The target is the molecular chaperone DnaJ from Pseudomonadota.

Target sequence: MHDHYQTLGVSPSATPDLIKAAYRKKAAQFHPDKNQSADAPTRFREVQEAYEVLSDAARRKAYDDYRQRSLIEDPLPVAWEMSGKYIQEALK

Starting binder sequence: SKERRERIKKIKKNFLEDMNELLSILEKEKAKGKNVEKMKEFIKGVKEIKDEFSKIFDKLIAQ

Structure prediction before any mutation:
Amino acid sequence: MHDHYQTLGVSPSATPDLIKAAYRKKAAQFHPDKNQSADAPTRFREVQEAYEVLSDAARRKAYDDYRQRSLIEDPLPVAWEMSGKYIQEALK
Amino acid sequence: SKERRERIKKIKKNFLEDMNELLSILEKEKAKGKNVEKMKEFIKGVKEIKDEFSKIFDKLIAQ
């Protein structure tokens, strides 16, 4: 499951201002004009998609409801994936 | 280096916050009284994952 909060590196309880600041930082980091790594375009797109959902109050609420429902239904695969992504970040 | 260890400590903190939020969601759902045994099993599984990966973070920090 694609976790928009993890994409931006913020808590699901983050304020809109923190989400905006995190978006600006991540977008600048992966912008194709300044980042030539092979995964930069994909990461840039993911960052943009996360912000499109999380910057709008109605879309964020719908996403949060969906996210919570999905977690209650089957939390273990999400817990494993999330843990693995954090380890990958630490190894970079 | 000290900078590497501090970076990994921050990543661990964020990991723990996310895992604890997931556990809070499951505990609140369990408290509703429906599917209690299923929620207990989910909570146990998530706690085991949290504890296992916390040990991995600690090893990375110690390097």

All structures here are predicted, and every change in binding is a computational model's judgment of them, not a measurement.

Q: What does the replacement E21L do in the binder's first helix?

A: The variant scores level with the starting design, which remains the reference, the design to beat. Glu21 only grazes the target's Pro12, and leucine rests against it more fully, to no evident benefit.

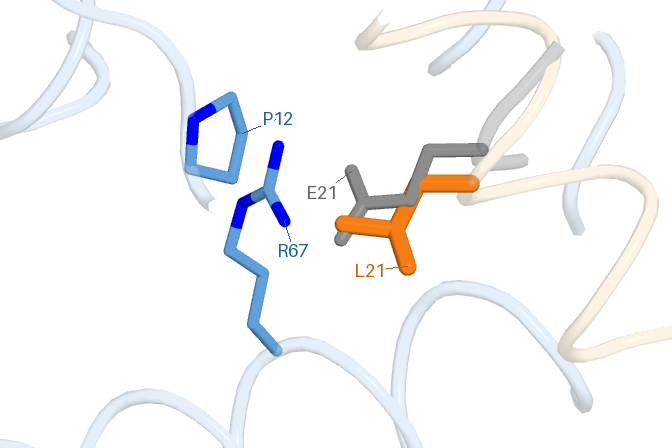
E21L beside the target's Pro12 and Arg67, with the old side chain gray, the new one orange and target residues blue. Here and below, any dashes link polar atoms that lie close in one sampled model; the discussion ignores those that don't recur across predictions.

Q: How does F15V, in the same helix, compare?

A: It scores below the reference and is dropped. The binder's Phe15 lies against the target's Ser83 and Tyr86, whereas valine reaches only Tyr86. The binder's Met19 picks up the target's Ala79, apparently too little to make up for the missing ring.

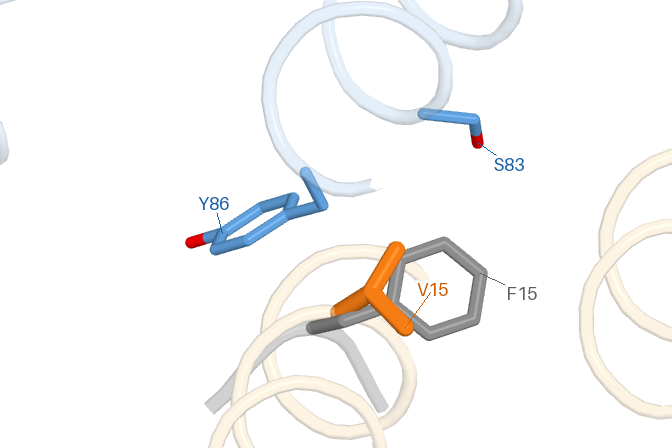
F15V with the target's Ser83 and Tyr86.

Q: What happens when L22N puts a polar side chain into the first helix?

A: This variant scores above the reference and takes its place. Leu22 touches the target's Leu71 and Ala79, while asparagine keeps only Leu71. Elsewhere, the binder's Asn14 leaves the target's Tyr86 to hydrogen-bond with the backbone of Gly9, and the binder's Glu17 bonds to Ser11 in the same target loop. Binder residues Met39 and Phe42 let go of the target's Ile72 and Glu73, respectively. The gain may therefore come from a shift toward the loop.

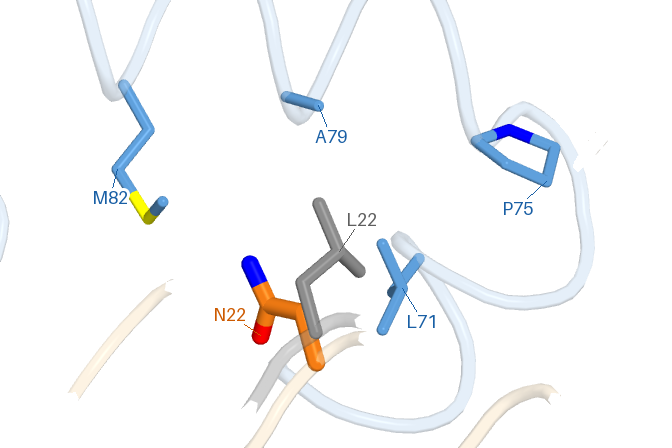
L22N among the target's Leu71, Pro75, Ala79 and Met82.

Q: With Asn22 in place, what comes of F42A in the second helix?

A: The result is about even, and Phe42 stays. Its ring touches the target's Pro75 and Leu76, while alanine keeps just Pro75. The binder's Val46 also loses Pro75, but its Lys38 gains a hydrogen bond to the backbone of the target's Glu73, so the changes may cancel.

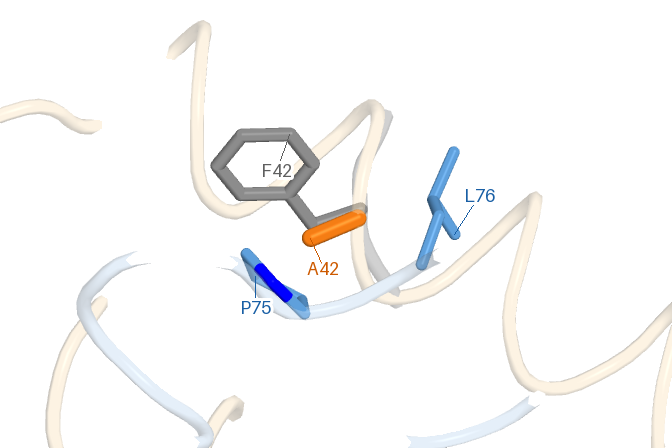
F42A next to the target's Pro75 and Leu76.

Q: What if F15M and L26E are made together in the first helix?

A: The pair scores far below the reference and is discarded. In the reference, Phe15 meets the target's Ser83 and Tyr86, and Leu26 meets its Leu71 and Pro75. The variant cannot be placed reliably on the target, so its contacts are unknown. Losing a ring and bringing a charge onto a nonpolar patch could both hurt, but neither can be singled out.

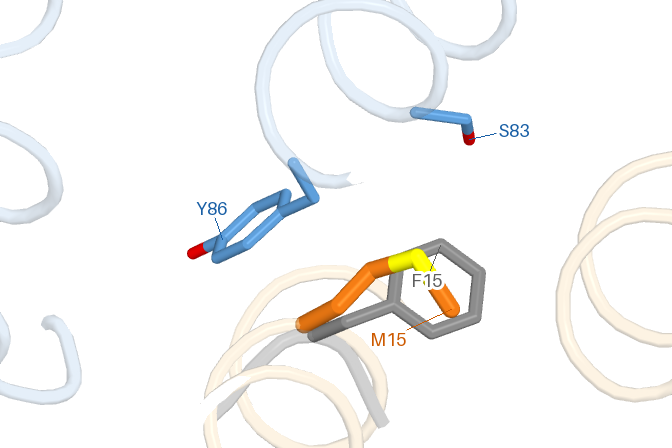
F15M, laid onto the earlier design's pose, with the target's Ser83 and Tyr86.

Q: How does F42Y, which adds a hydroxyl in the second helix, fare?

A: It roughly ties with the reference and is not kept. Tyrosine covers the target's Pro75 and Leu76 just as phenylalanine does, and the hydroxyl finds no new partner.

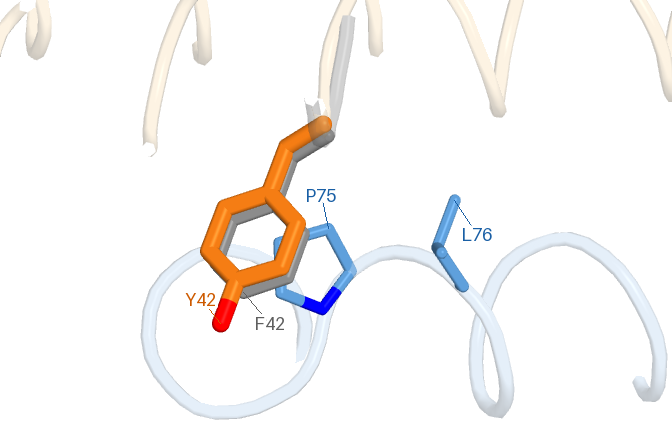
F42Y beside the target's Pro75 and Leu76.

Q: Farther along that helix, what is the effect of F57W?

A: The variant scores below the reference, so Phe57 remains. Tryptophan retains the contacts with the target's Tyr86 and Ile87 and adds Ala90. However, the binder's Ile8, Phe42 and Leu60 lose the target's Ala90, Leu76 and Leu91, respectively, which suggests that the larger ring disturbs the surrounding fit.

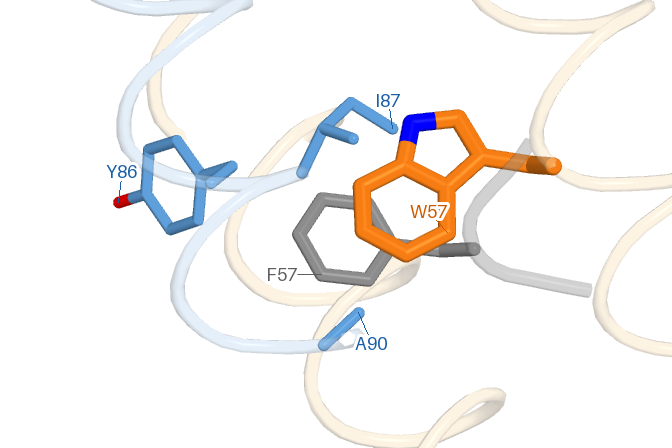
F57W with the target's Tyr86, Ile87 and Ala90.

Q: What follows when E29Q removes a charge from the first helix?

A: It scores about the same, and Glu29 is retained. Both side chains lean on the target's Ile72, a contact that probably depends on their shared carbon stem more than on charge.

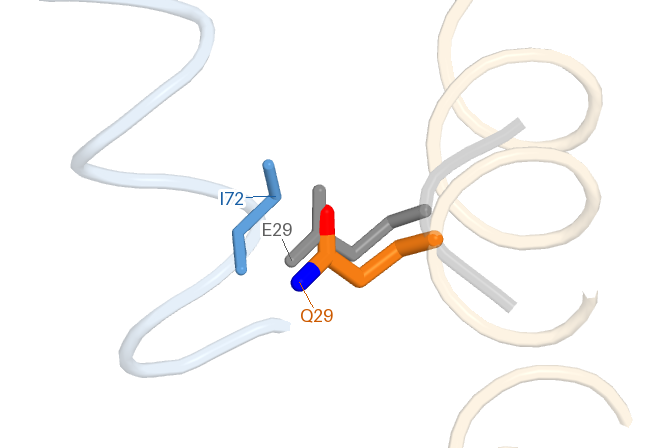
E29Q next to the target's Ile72.

Q: How do the neighboring first-helix replacements E17D and D18S do together?

A: They score above the reference, and both are carried forward. The shorter Asp17 still touches the target's Ser11 but gives up the hydrogen bond to it. The binder's Asp18 forms a salt bridge with the target's Arg67, yet also sits near the like charge of its Asp3. Serine sheds both interactions and the contact with the target's Met82, while keeping Pro12 and the hydrogen bond to Tyr86. The binder's Met19 also moves from Met82 to Ala79, and its Leu26 reaches the target's Ile72. Relief of repulsion may outweigh the lost salt bridge, though this variant cannot separate the two replacements.

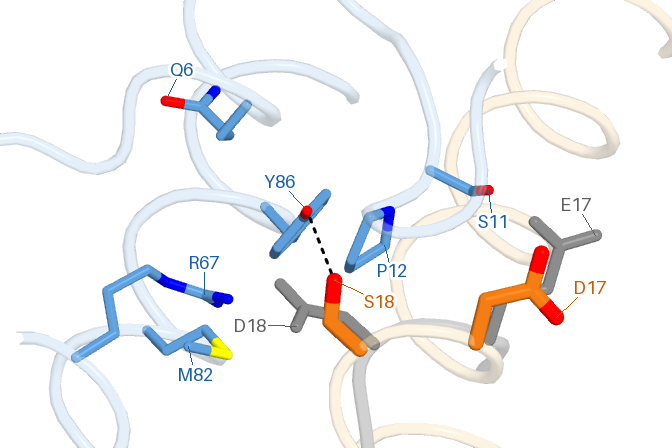
E17D and D18S with the target's Gln6, Ser11, Pro12, Arg67, Met82 and Tyr86.

Q: Back at binder position 15, what does F15W do?

A: Scoring above the reference, it becomes the new one. Tryptophan preserves phenylalanine's contacts with the target's Ser83 and Tyr86 and adds a hydrogen bond to Ser83, as its ring NH allows. The binder's Ser18 also reaches the target's Met82. Taken with the valine result, this suggests a site suited to a large ring, especially one that can donate a hydrogen bond.

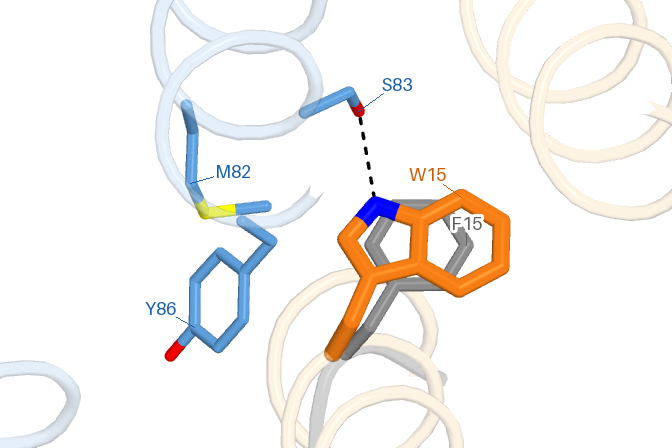
F15W among the target's Met82, Ser83 and Tyr86.

Q: What about F57M, a flexible chain in place of a ring in the second helix?

A: This scores below the reference and is set aside. Methionine still touches the target's Tyr86 and Ile87, but the binder's Ser18 loses its hydrogen bond to Tyr86. Perhaps phenylalanine helps position that tyrosine without the crowding that tryptophan seems to cause.

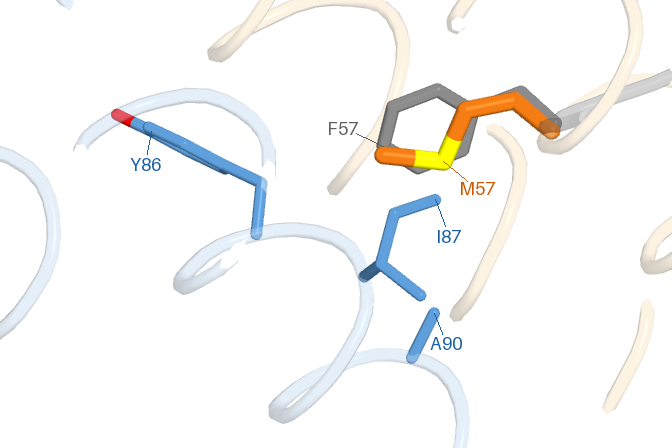
F57M beside the target's Tyr86, Ile87 and Ala90.

Q: Where does S18D, in the first helix, land?

A: It scores below the reference, so Ser18 stays. Aspartate keeps serine's partners and restores the salt bridge to the target's Arg67, along with the close approach to its Asp3. The binder's Glu21 also loses the target's Pro12. With position 18 changed alone, serine is preferred, plausibly because a negative charge here costs more than the salt bridge returns.

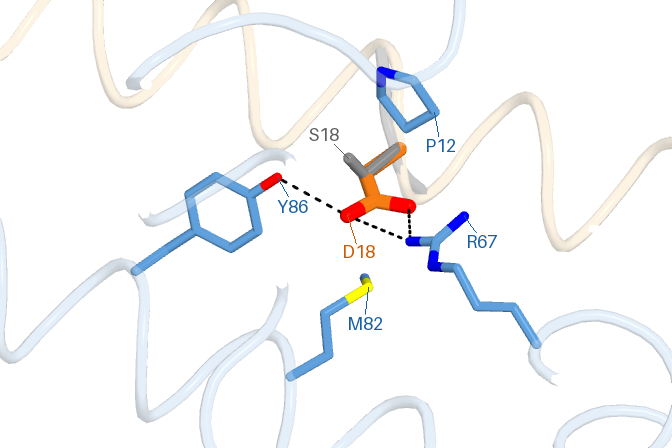
S18D with the target's Pro12, Arg67, Met82 and Tyr86.

Q: One helical turn along, how does E21Y compare?

A: The variant scores above the reference and is adopted. Like glutamate, tyrosine lies against the target's Pro12, but it also hydrogen-bonds to the target's Gln68. Since leucine made no difference here in the starting design, the long reach to a polar partner may be what helps.

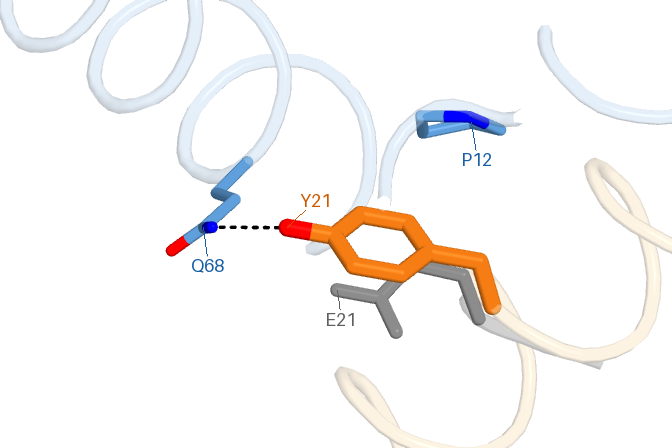
E21Y beside the target's Pro12 and Gln68.

Q: What does I56L do in the second helix?

A: The two designs score about alike, and Ile56 is kept. Either isomer meets the target's Ile87, so the position of the branch seems unimportant.

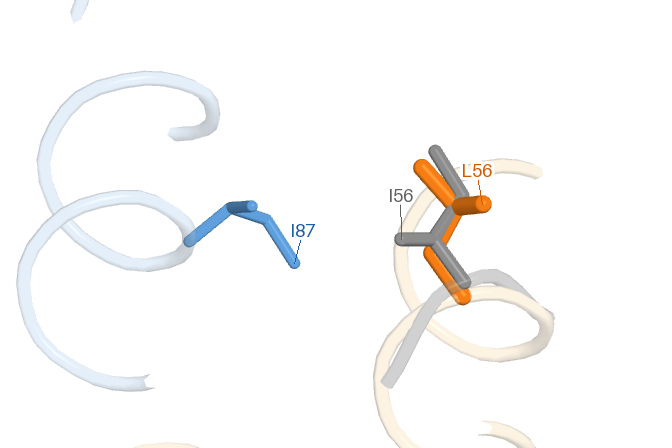
I56L next to the target's Ile87.

Q: Early in the first helix, what comes of I11F?

A: It scores below the reference and is rejected. Ile11 fits against the target's Tyr86, Glu89 and Ala90, and phenylalanine loses Tyr86. Other contacts rearrange: the binder's Ile8 and Asp17 leave the target's Ala90 and Ser11, and its Tyr21 loses the bond to Gln68. New contacts from the binder's Arg7, Tyr21 and Asn22 to the target's Ala90, Ser13 and Arg67, respectively, apparently do not compensate. The bulky ring may be nudging the helix out of place.

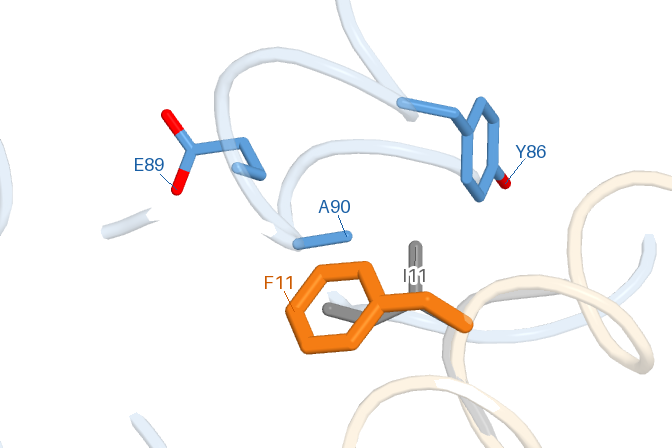
I11F with the target's Tyr86, Glu89 and Ala90.

Q: How does L60I fare, near the binder's C-terminus in the second helix?

A: It scores on a par with the reference, which keeps Leu60. Isoleucine maintains the contact with the target's Leu91 and adds Ile87, without evident gain.

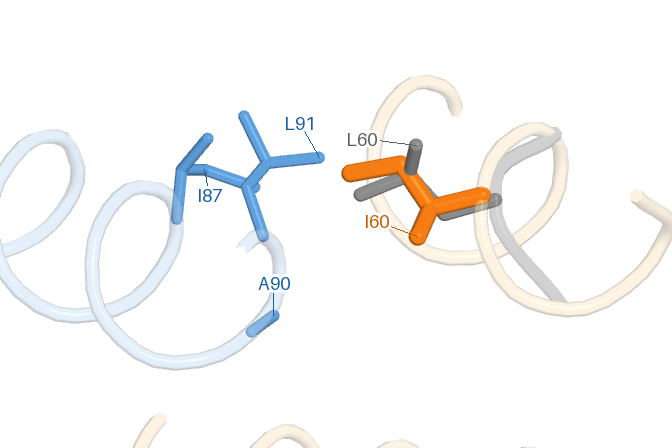
L60I among the target's Ile87, Ala90 and Leu91.

The best design overall carries F15W, E17D, D18S, E21Y and L22N. It scores far above the starting design, and its interface is predicted with confidence.

Final binder sequence: SKERRERIKKIKKNWLDSMNYNLSILEKEKAKGKNVEKMKEFIKGVKEIKDEFSKIFDKLIAQ

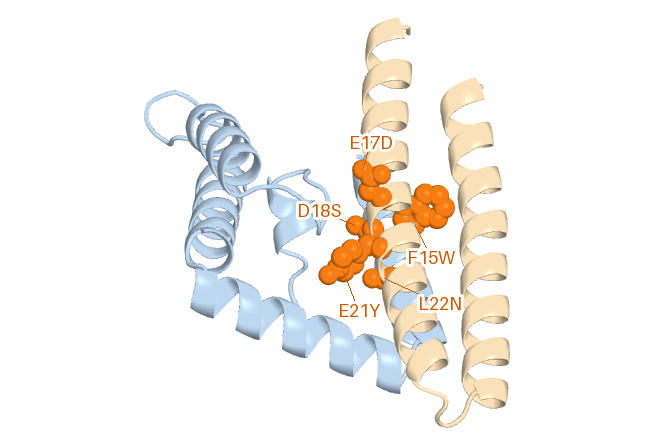
The whole final complex, with the target pale blue, the binder pale orange and the side chains that differ from the start as orange spheres.

For this target, the predictions favor a binder whose two helices cover the largely nonpolar surface from Leu71 to Leu91, with the first also reaching the loop from Gly9 to Pro12. Around the target's Tyr86, they favor a compact branched Ile11, a large hydrogen-bonding Trp15, a small neutral Ser18 and the plain ring of Phe57. Tyrosine suits binder position 21, where it spans the target's Pro12 and Gln68, and asparagine is preferred to leucine at 22, perhaps indirectly.

The binder's Ile25, Leu26, Ile49 and Phe53 supply further nonpolar contact, and its Arg7 bonds to the backbone at the target's C-terminal end, though none is tested alone. Positions 29, 42, 56 and 60 tolerate the replacements tried. The predictions argue against valine at 15, aspartate at 18, phenylalanine at 11, tryptophan or methionine at 57, and especially Met15 combined with Glu26.